Student: The target is peptide deformylase from Roseobacteraceae.

Target sequence: MAGVRSMIRTMREILTILEHPHPCLRTVCAPAKGEVNGLIRGMFDAMYRAPGRGLAAPQVGEPIRLFVMDPSWRDGLPDPRVFVNPEIVARQGHQVNEEACLSIPGTTRRLERARRVVLAYDGRNGRRQESFEGFVAAIVQHEVDHLDGVLILDHPQAA

Starting minibinder: SEEKEATRRELEEAKSLYEEAKEMLRIRSKRYREVKASGKSPEYAAQALKTVRQLKALIAKLREAMRGLTEKLKQ

A model of the two together, with the target as the first chain:
Amino acid sequence: MAGVRSMIRTMREILTILEHPHPCLRTVCAPAKGEVNGLIRGMFDAMYRAPGRGLAAPQVGEPIRLFVMDPSWRDGLPDPRVFVNPEIVARQGHQVNEEACLSIPGTTRRLERARRVVLAYDGRNGRRQESFEGFVAAIVQHEVDHLDGVLILDHPQAA
Amino acid sequence: SEEKEATRRELEEAKSLYEEAKEMLRIRSKRYREVKASGKSPEYAAQALKTVRQLKALIAKLREAMRGLTEKLKQ
Repeated sequence: MAGVRSMIRTMREILTILEHPHPCLRTVCAPAKGEVNGLIRGMFDAMYRAPGRGLAAPQVGEPIRLFVMDPSWRDGLPDPRVFVNPEIVARQGHQVNEEACLSIPGTTRRLERARRVVLAYDGRNGRRQESFEGFVAAIVQHEVDHLDGVLILDHPQAA
Repeated sequence: SEEKEATRRELEEAKSLYEEAKEMLRIRSKRYREVKASGKSPEYAAQALKTVRQLKALIAKLREAMRGLTEKLKQ
């Protein structure tokens, strides 16, 4: 008998991770407005199923400034994070990481990123700032790029 | 009862999914209008419209399910 569980599965089928060269991936995203909790839940479901450590809203066809990440869930240490209207306000240092993208299967790129970033974003009680370093800073920069229509393909490959 | 508690949980799940679907419909309808207005890609406009239609159908089914679950709790 079809029920709410069947409709949950239907919703998941609607939230497909879009692959390059889908035009949503090249959209400069608009600010997120209003309630996005349902979208956030769907984005985490898609990220974990893929599997991935980060996912930006345009990757699921929602051209708004929203991303989720969980950098350590595959190590048994889940730390789900949500960033609404994120903006990198400071960058320091350099690092090179090998990056992959859920929207570009089978491709990896060695990219130079800032080692440390300060990210501003909308919290429950107003605008917040938070620092990220190393691997997590690379995830943050990758996901913010998506909100500006920038893919790993756009970066020069580091040696 | 256990059956009534399960119905309450299912109703709460349906309400949550309904709010998810409504928010996604708002966003996807805006996207469809933007792509259509650009005139640049009929195939992407058709894809965007298909998503809007799927969300509308899901929302209708969720409203019916919530109505039925609410009635079941009255018995």

Tutor: All structures and binding outcomes here are computed predictions, and none has been checked by experiment.

Student: The first candidate is R28W, in the binder's first helix. What does the arginine do, and what happens without it?

Tutor: Arg28 forms a salt bridge with target Glu62 and hydrogen bonds to the backbone of Val60 and Gly61. The candidate is predicted to bind worse than the starting design, which remains the parent. No reliable bound arrangement emerges, but a bulky, neutral ring probably cannot replace those polar contacts.

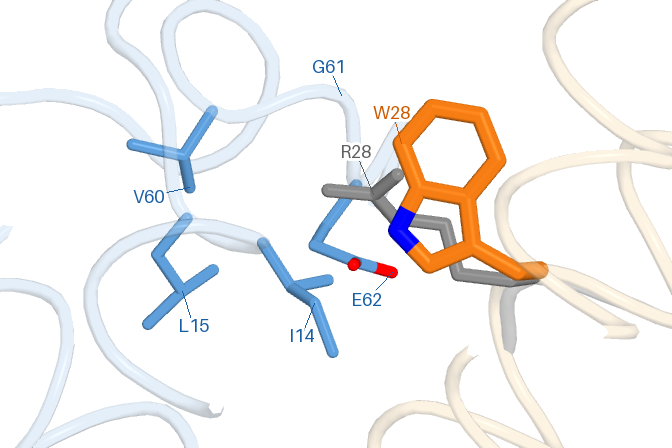
R28W laid onto the parent's pose, with the old side chain gray, the new one orange, and target residues including Val60, Gly61 and Glu62 blue. Only one of the repeated predictions is pictured each time, with dashes for its possible hydrogen bonds; the description keeps to bonds found in a majority of the models.

Student: What about I27M, next door?

Tutor: Ile27 rests against the target's Glu62 and Ile64. With methionine, predicted affinity increases greatly, and this becomes the parent. Met27 touches target Leu39 and Glu62, while binder Glu23 gains hydrogen bonds to the target backbone at Val36 and Asn37. The longer, unbranched chain may reach Leu39 and let the helix settle more snugly.

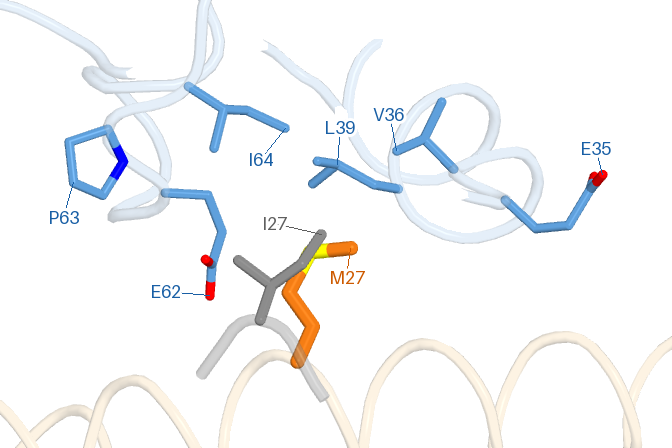
I27M beside target Leu39, Glu62 and Ile64.

Student: How does E23D fare?

Tutor: Glu23 lies along target Glu35, Val36 and Asn37, hydrogen bonding to the backbone from Val36 to Gly38. The substitution is expected to reduce affinity, so it is dropped. Asp23 reaches only Gly38, and binder Met27 loses contact with target Glu62. Aspartate seems too short to span this stretch.

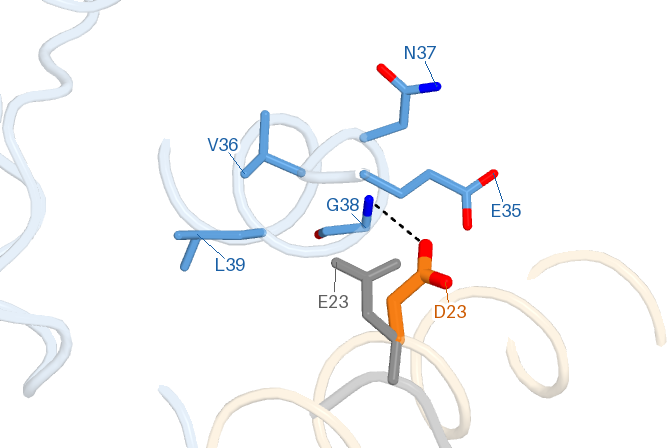
E23D with the target stretch from Glu35 to Leu39.

Student: And E23I, which puts a hydrocarbon in place of that hydrogen-bonding glutamate?

Tutor: Predicted affinity is essentially unchanged, and the parent keeps Glu23. Ile23 touches only target Glu35, so the hydrogen bonds appear dispensable. Perhaps removing a negative charge near Glu35 offsets their loss, whereas aspartate keeps the charge and gives up most of the bonding.

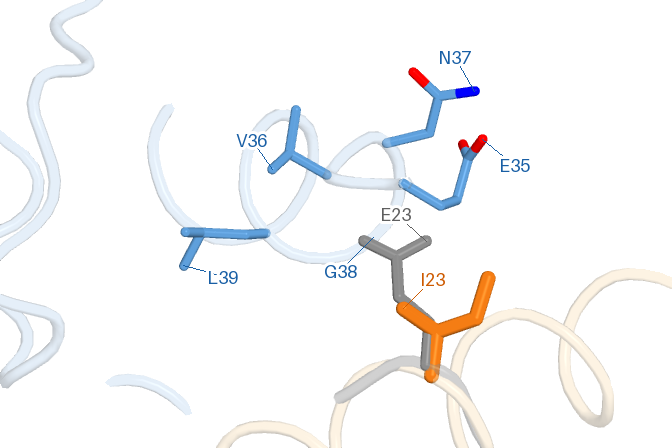
E23I near target Glu35, Val36 and Asn37.

Student: Further along the first helix, what does R31K do?

Tutor: Arg31 pairs with the charge of target Glu62 and leans on Pro63. The lysine candidate is predicted to bind far worse and is set aside. Its placement is too uncertain to read contacts from. Positive charge alone appears insufficient, perhaps because arginine's flat guanidinium group offers more reach and more hydrogen bonds.

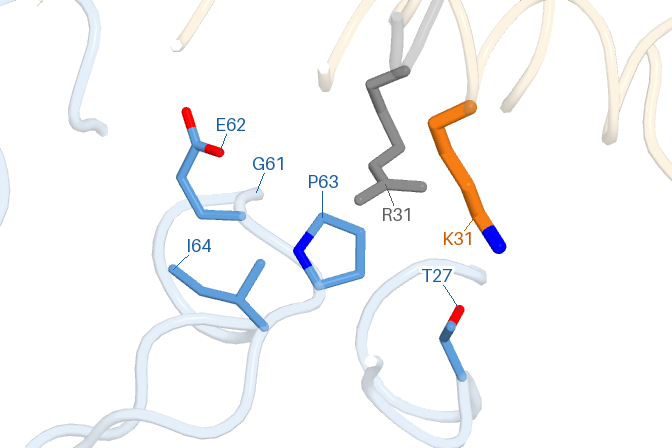
R31K with target Thr27, Glu62 and Pro63.

Student: What about A14F, toward the other end of that helix?

Tutor: Ala14 sits against target Val4. Predicted affinity decreases sharply with phenylalanine, so alanine stays. There is no dependable model of this complex, though a plausible explanation is that the ring cannot fit where a methyl group did.

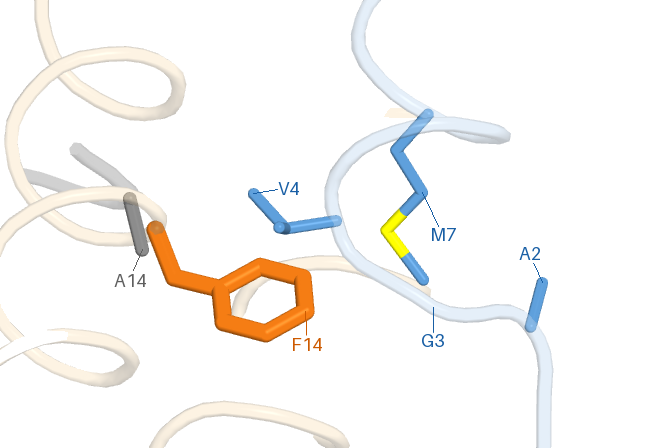
A14F near target Val4 and Met7.

Student: K61W is in the second helix. How does it compare?

Tutor: Lys61 only grazes target Met7. Tryptophan is expected to reduce affinity greatly and is not kept. The binder cannot be placed with confidence, and so faint an original contact does not explain the loss. The large ring may crowd the target's amino-terminal end.

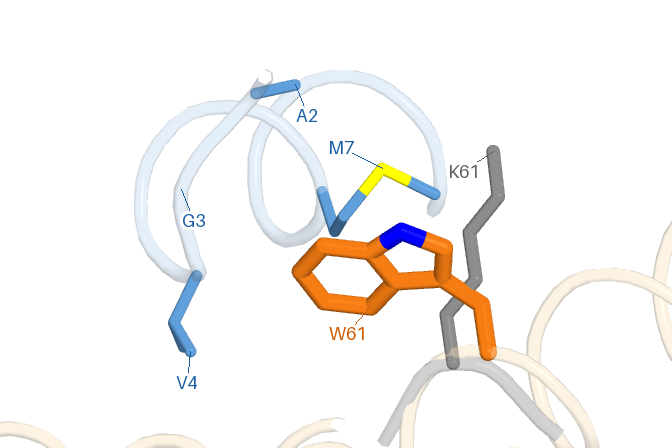
K61W with target Ala2, Gly3, Val4 and Met7.

Student: Back at binder position 27, what happens with M27H?

Tutor: Met27 nestles against the target's Leu39 and Glu62. This candidate is predicted to bind much worse, so methionine stays. His27 retains Glu62 but misses Leu39, and the salt bridge from binder Arg31 to target Glu62 disappears. A shorter, polar ring probably suits the leucine poorly and unsettles neighboring contacts.

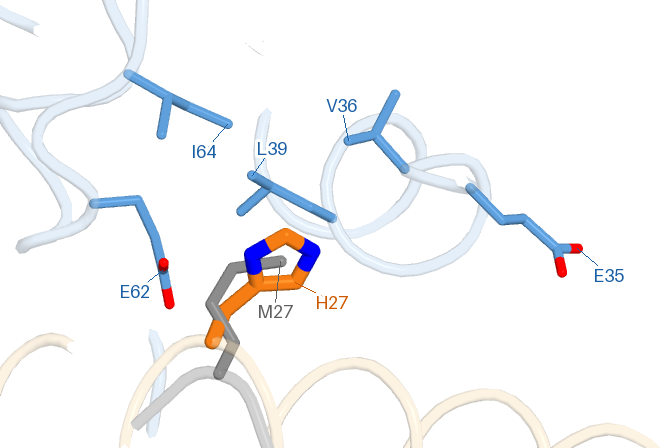
M27H among target Val36, Leu39 and Glu62.

Student: And L17W, also in the first helix?

Tutor: Leu17 meets a hydrophobic patch made of target Met7, Ile8 and Met11. Predicted affinity decreases, and the parent is unchanged. Trp17 keeps those partners and adds target Val4 and Arg41, but binder Glu10 and Ala14 both lose Val4. Although some other contacts form, the extra bulk seems to disturb the surrounding fit.

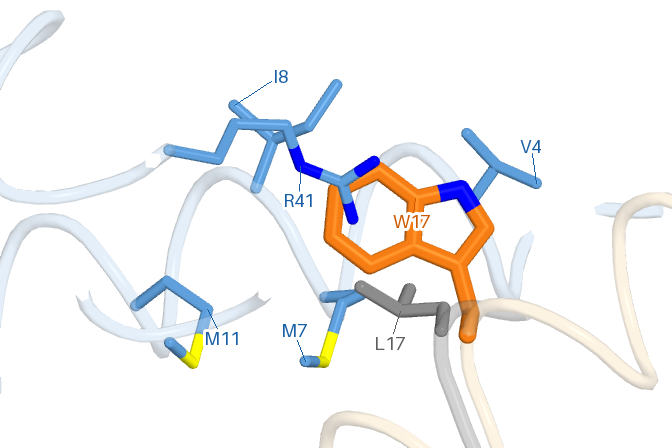
L17W with target Val4, Met7, Ile8, Met11 and Arg41.

Student: R31M replaces the arginine that contacts target Glu62 and Pro63. What follows?

Tutor: A large decrease in predicted affinity, so Arg31 is retained. Met31 lies against target His22 and Cys24 instead, with no salt bridge. Binder Glu23 loses its hold on target Val36, and binder Glu20 comes near the like-charged target Glu35. Together with the lysine result, this suggests that arginine specifically helps position the helix.

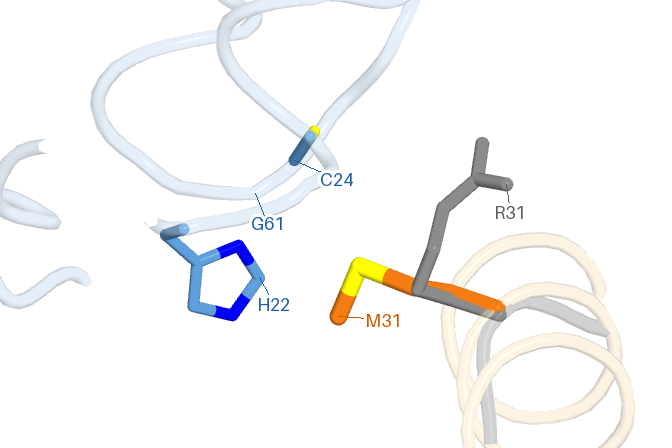
R31M with the parent laid onto the new pose, near target His22, Cys24 and Gly61.

Student: What if M27K replaces the methionine touching target Leu39 and Glu62?

Tutor: That is expected to reduce affinity severely, and it is not carried forward. No trustworthy pose is available. Lysine could in principle pair with Glu62, but its charged tip is probably costly beside Leu39. As with histidine, the position seems to prefer a nonpolar chain.

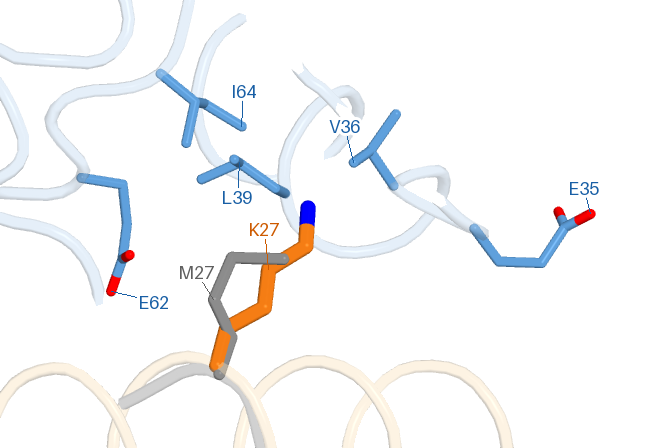
M27K laid onto the parent's pose, with target Leu39, Glu62 and Ile64.

Student: How about R28H?

Tutor: In this parent, Arg28 hydrogen bonds to the backbone of target Val60 and forms a salt bridge with Glu62. The histidine candidate is predicted to bind far worse and is discarded. The binder shifts, His28 lands on target Thr16, and binder Glu23 parts from target Val36. Histidine, shorter and mostly neutral, probably cannot anchor the helix in the same way.

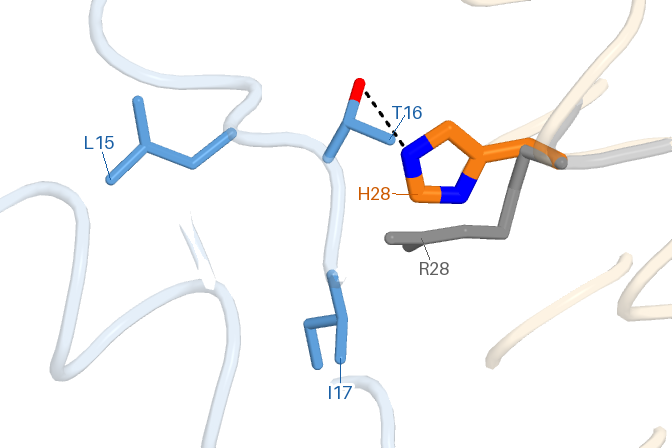
R28H with the parent laid onto the new pose, beside target Leu15, Thr16 and Ile17.

Student: And R28T, with a small polar residue facing the same Val60 and Glu62 on the target?

Tutor: Predicted affinity again decreases steeply, so Arg28 stays. Thr28 makes only glancing contact with Glu62, and binder Leu55 loses target Met11. Tryptophan, histidine and threonine differ widely in size, so the likely common fault is the loss of arginine's long, charged hydrogen-bond donor.

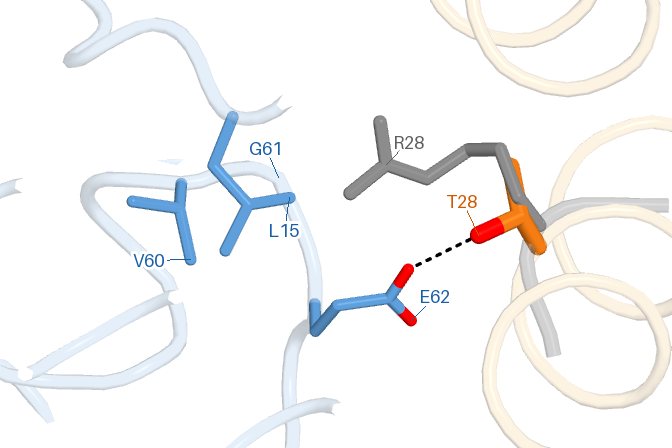
R28T with target Leu15, Val60, Gly61 and Glu62.

Student: What does E20D do, in the middle of the first helix?

Tutor: Glu20 touches target Gly38 and Arg41, forming a salt bridge with the latter. The substitution is expected to enhance affinity and joins I27M in the parent. Asp20 keeps the bridge and the Gly38 contact. Binder Glu23 trades its backbone hydrogen bond with target Val36 for one with Leu39, and binder Arg28 gains one with target Ile14. The shorter acid may let the helix seat better while still reaching its partner, something the same shortening at position 23 does not manage.

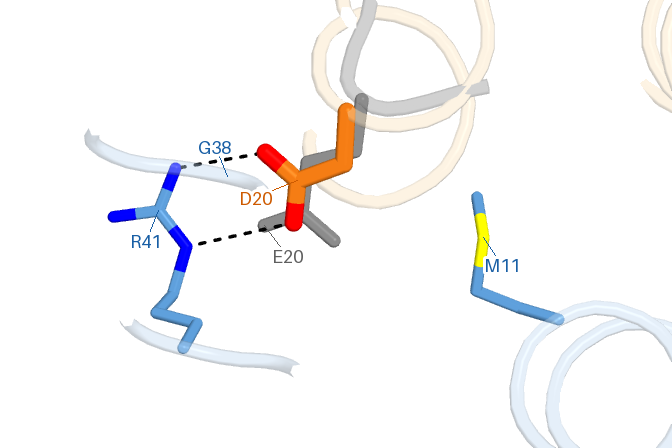
E20D with target Met11, Gly38 and Arg41.

Student: And Y44W, in the second helix?

Tutor: Tyr44 covers the target's His22, Pro23 and Cys24. This candidate is predicted to bind better and becomes the parent. Trp44 keeps those contacts and extends to target Pro63, while binder Thr51 and Lys61 pick up target Ile14 and Met7, respectively. The broader ring probably bridges the two prolines, which make good partners for aromatic faces.

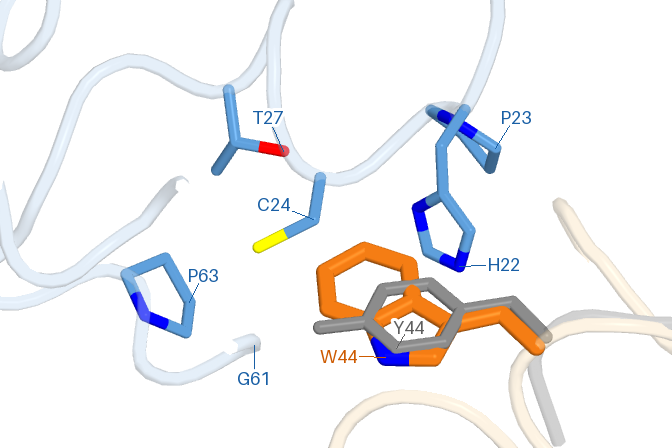
Y44W beside target His22, Pro23, Cys24 and Pro63.

Student: What happens when W44R replaces the ring spanning those target residues?

Tutor: Predicted affinity decreases, so tryptophan stays. Arg44 touches only target Pro23, and hydrogen bonds from binder Gln47 to target His22 and from binder Arg28 to target Gly61 are lost. A slender, charged chain seems to cover this surface less well than either aromatic residue.

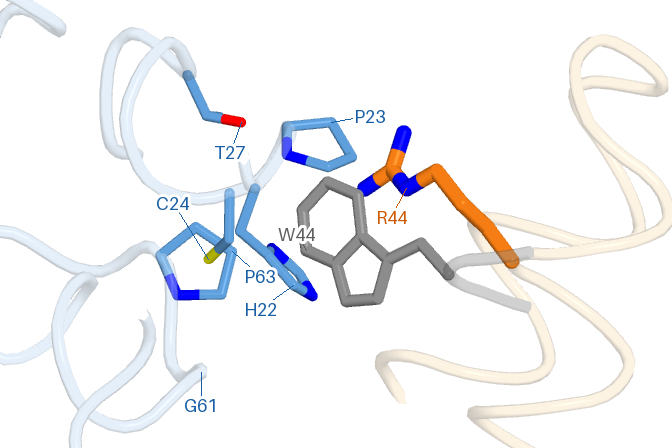
W44R with target His22, Pro23, Gly61 and Pro63.

Student: Which design comes out best overall?

Tutor: I27M+E20D+Y44W, which has a confidently modelled interface and is predicted to bind far better than the starting design.

Its sequence: SEEKEATRRELEEAKSLYEDAKEMLRMRSKRYREVKASGKSPEWAAQALKTVRQLKALIAKLREAMRGLTEKLKQ

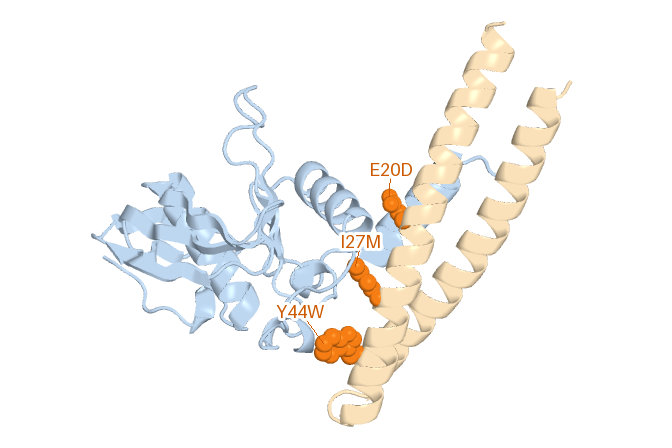
The final complex, with the target pale blue, the binder pale orange, and the side chains changed by I27M+E20D+Y44W as orange spheres.

Student: So what does this target want from a binder?

Tutor: The predictions favor arginines at binder positions 28 and 31, both paired with target Glu62, with Arg28 also hydrogen bonding to the target backbone. Beside them they favor a flexible, nonpolar methionine at 27, reaching target Leu39. They also prefer a short acid at 20 facing target Arg41, and a broad aromatic at 44 across target Pro23 and Pro63.

In the model, binder Leu17, Met24, Leu55, Leu58 and Leu62 cover the target's hydrophobic face around Met7, Met11, Ile14 and Leu15, although of these binder positions only 17 is varied here. Binder position 23 accepts glutamate or isoleucine about equally, and aspartate less well.

The predictions argue against replacing either arginine, even with lysine at 31, against histidine or lysine at 27, and against arginine at 44. They also disfavor large rings at 14, 17 and 61, near the target's amino-terminal helix. Added bulk appears to help where it extends an existing contact without displacing its neighbors.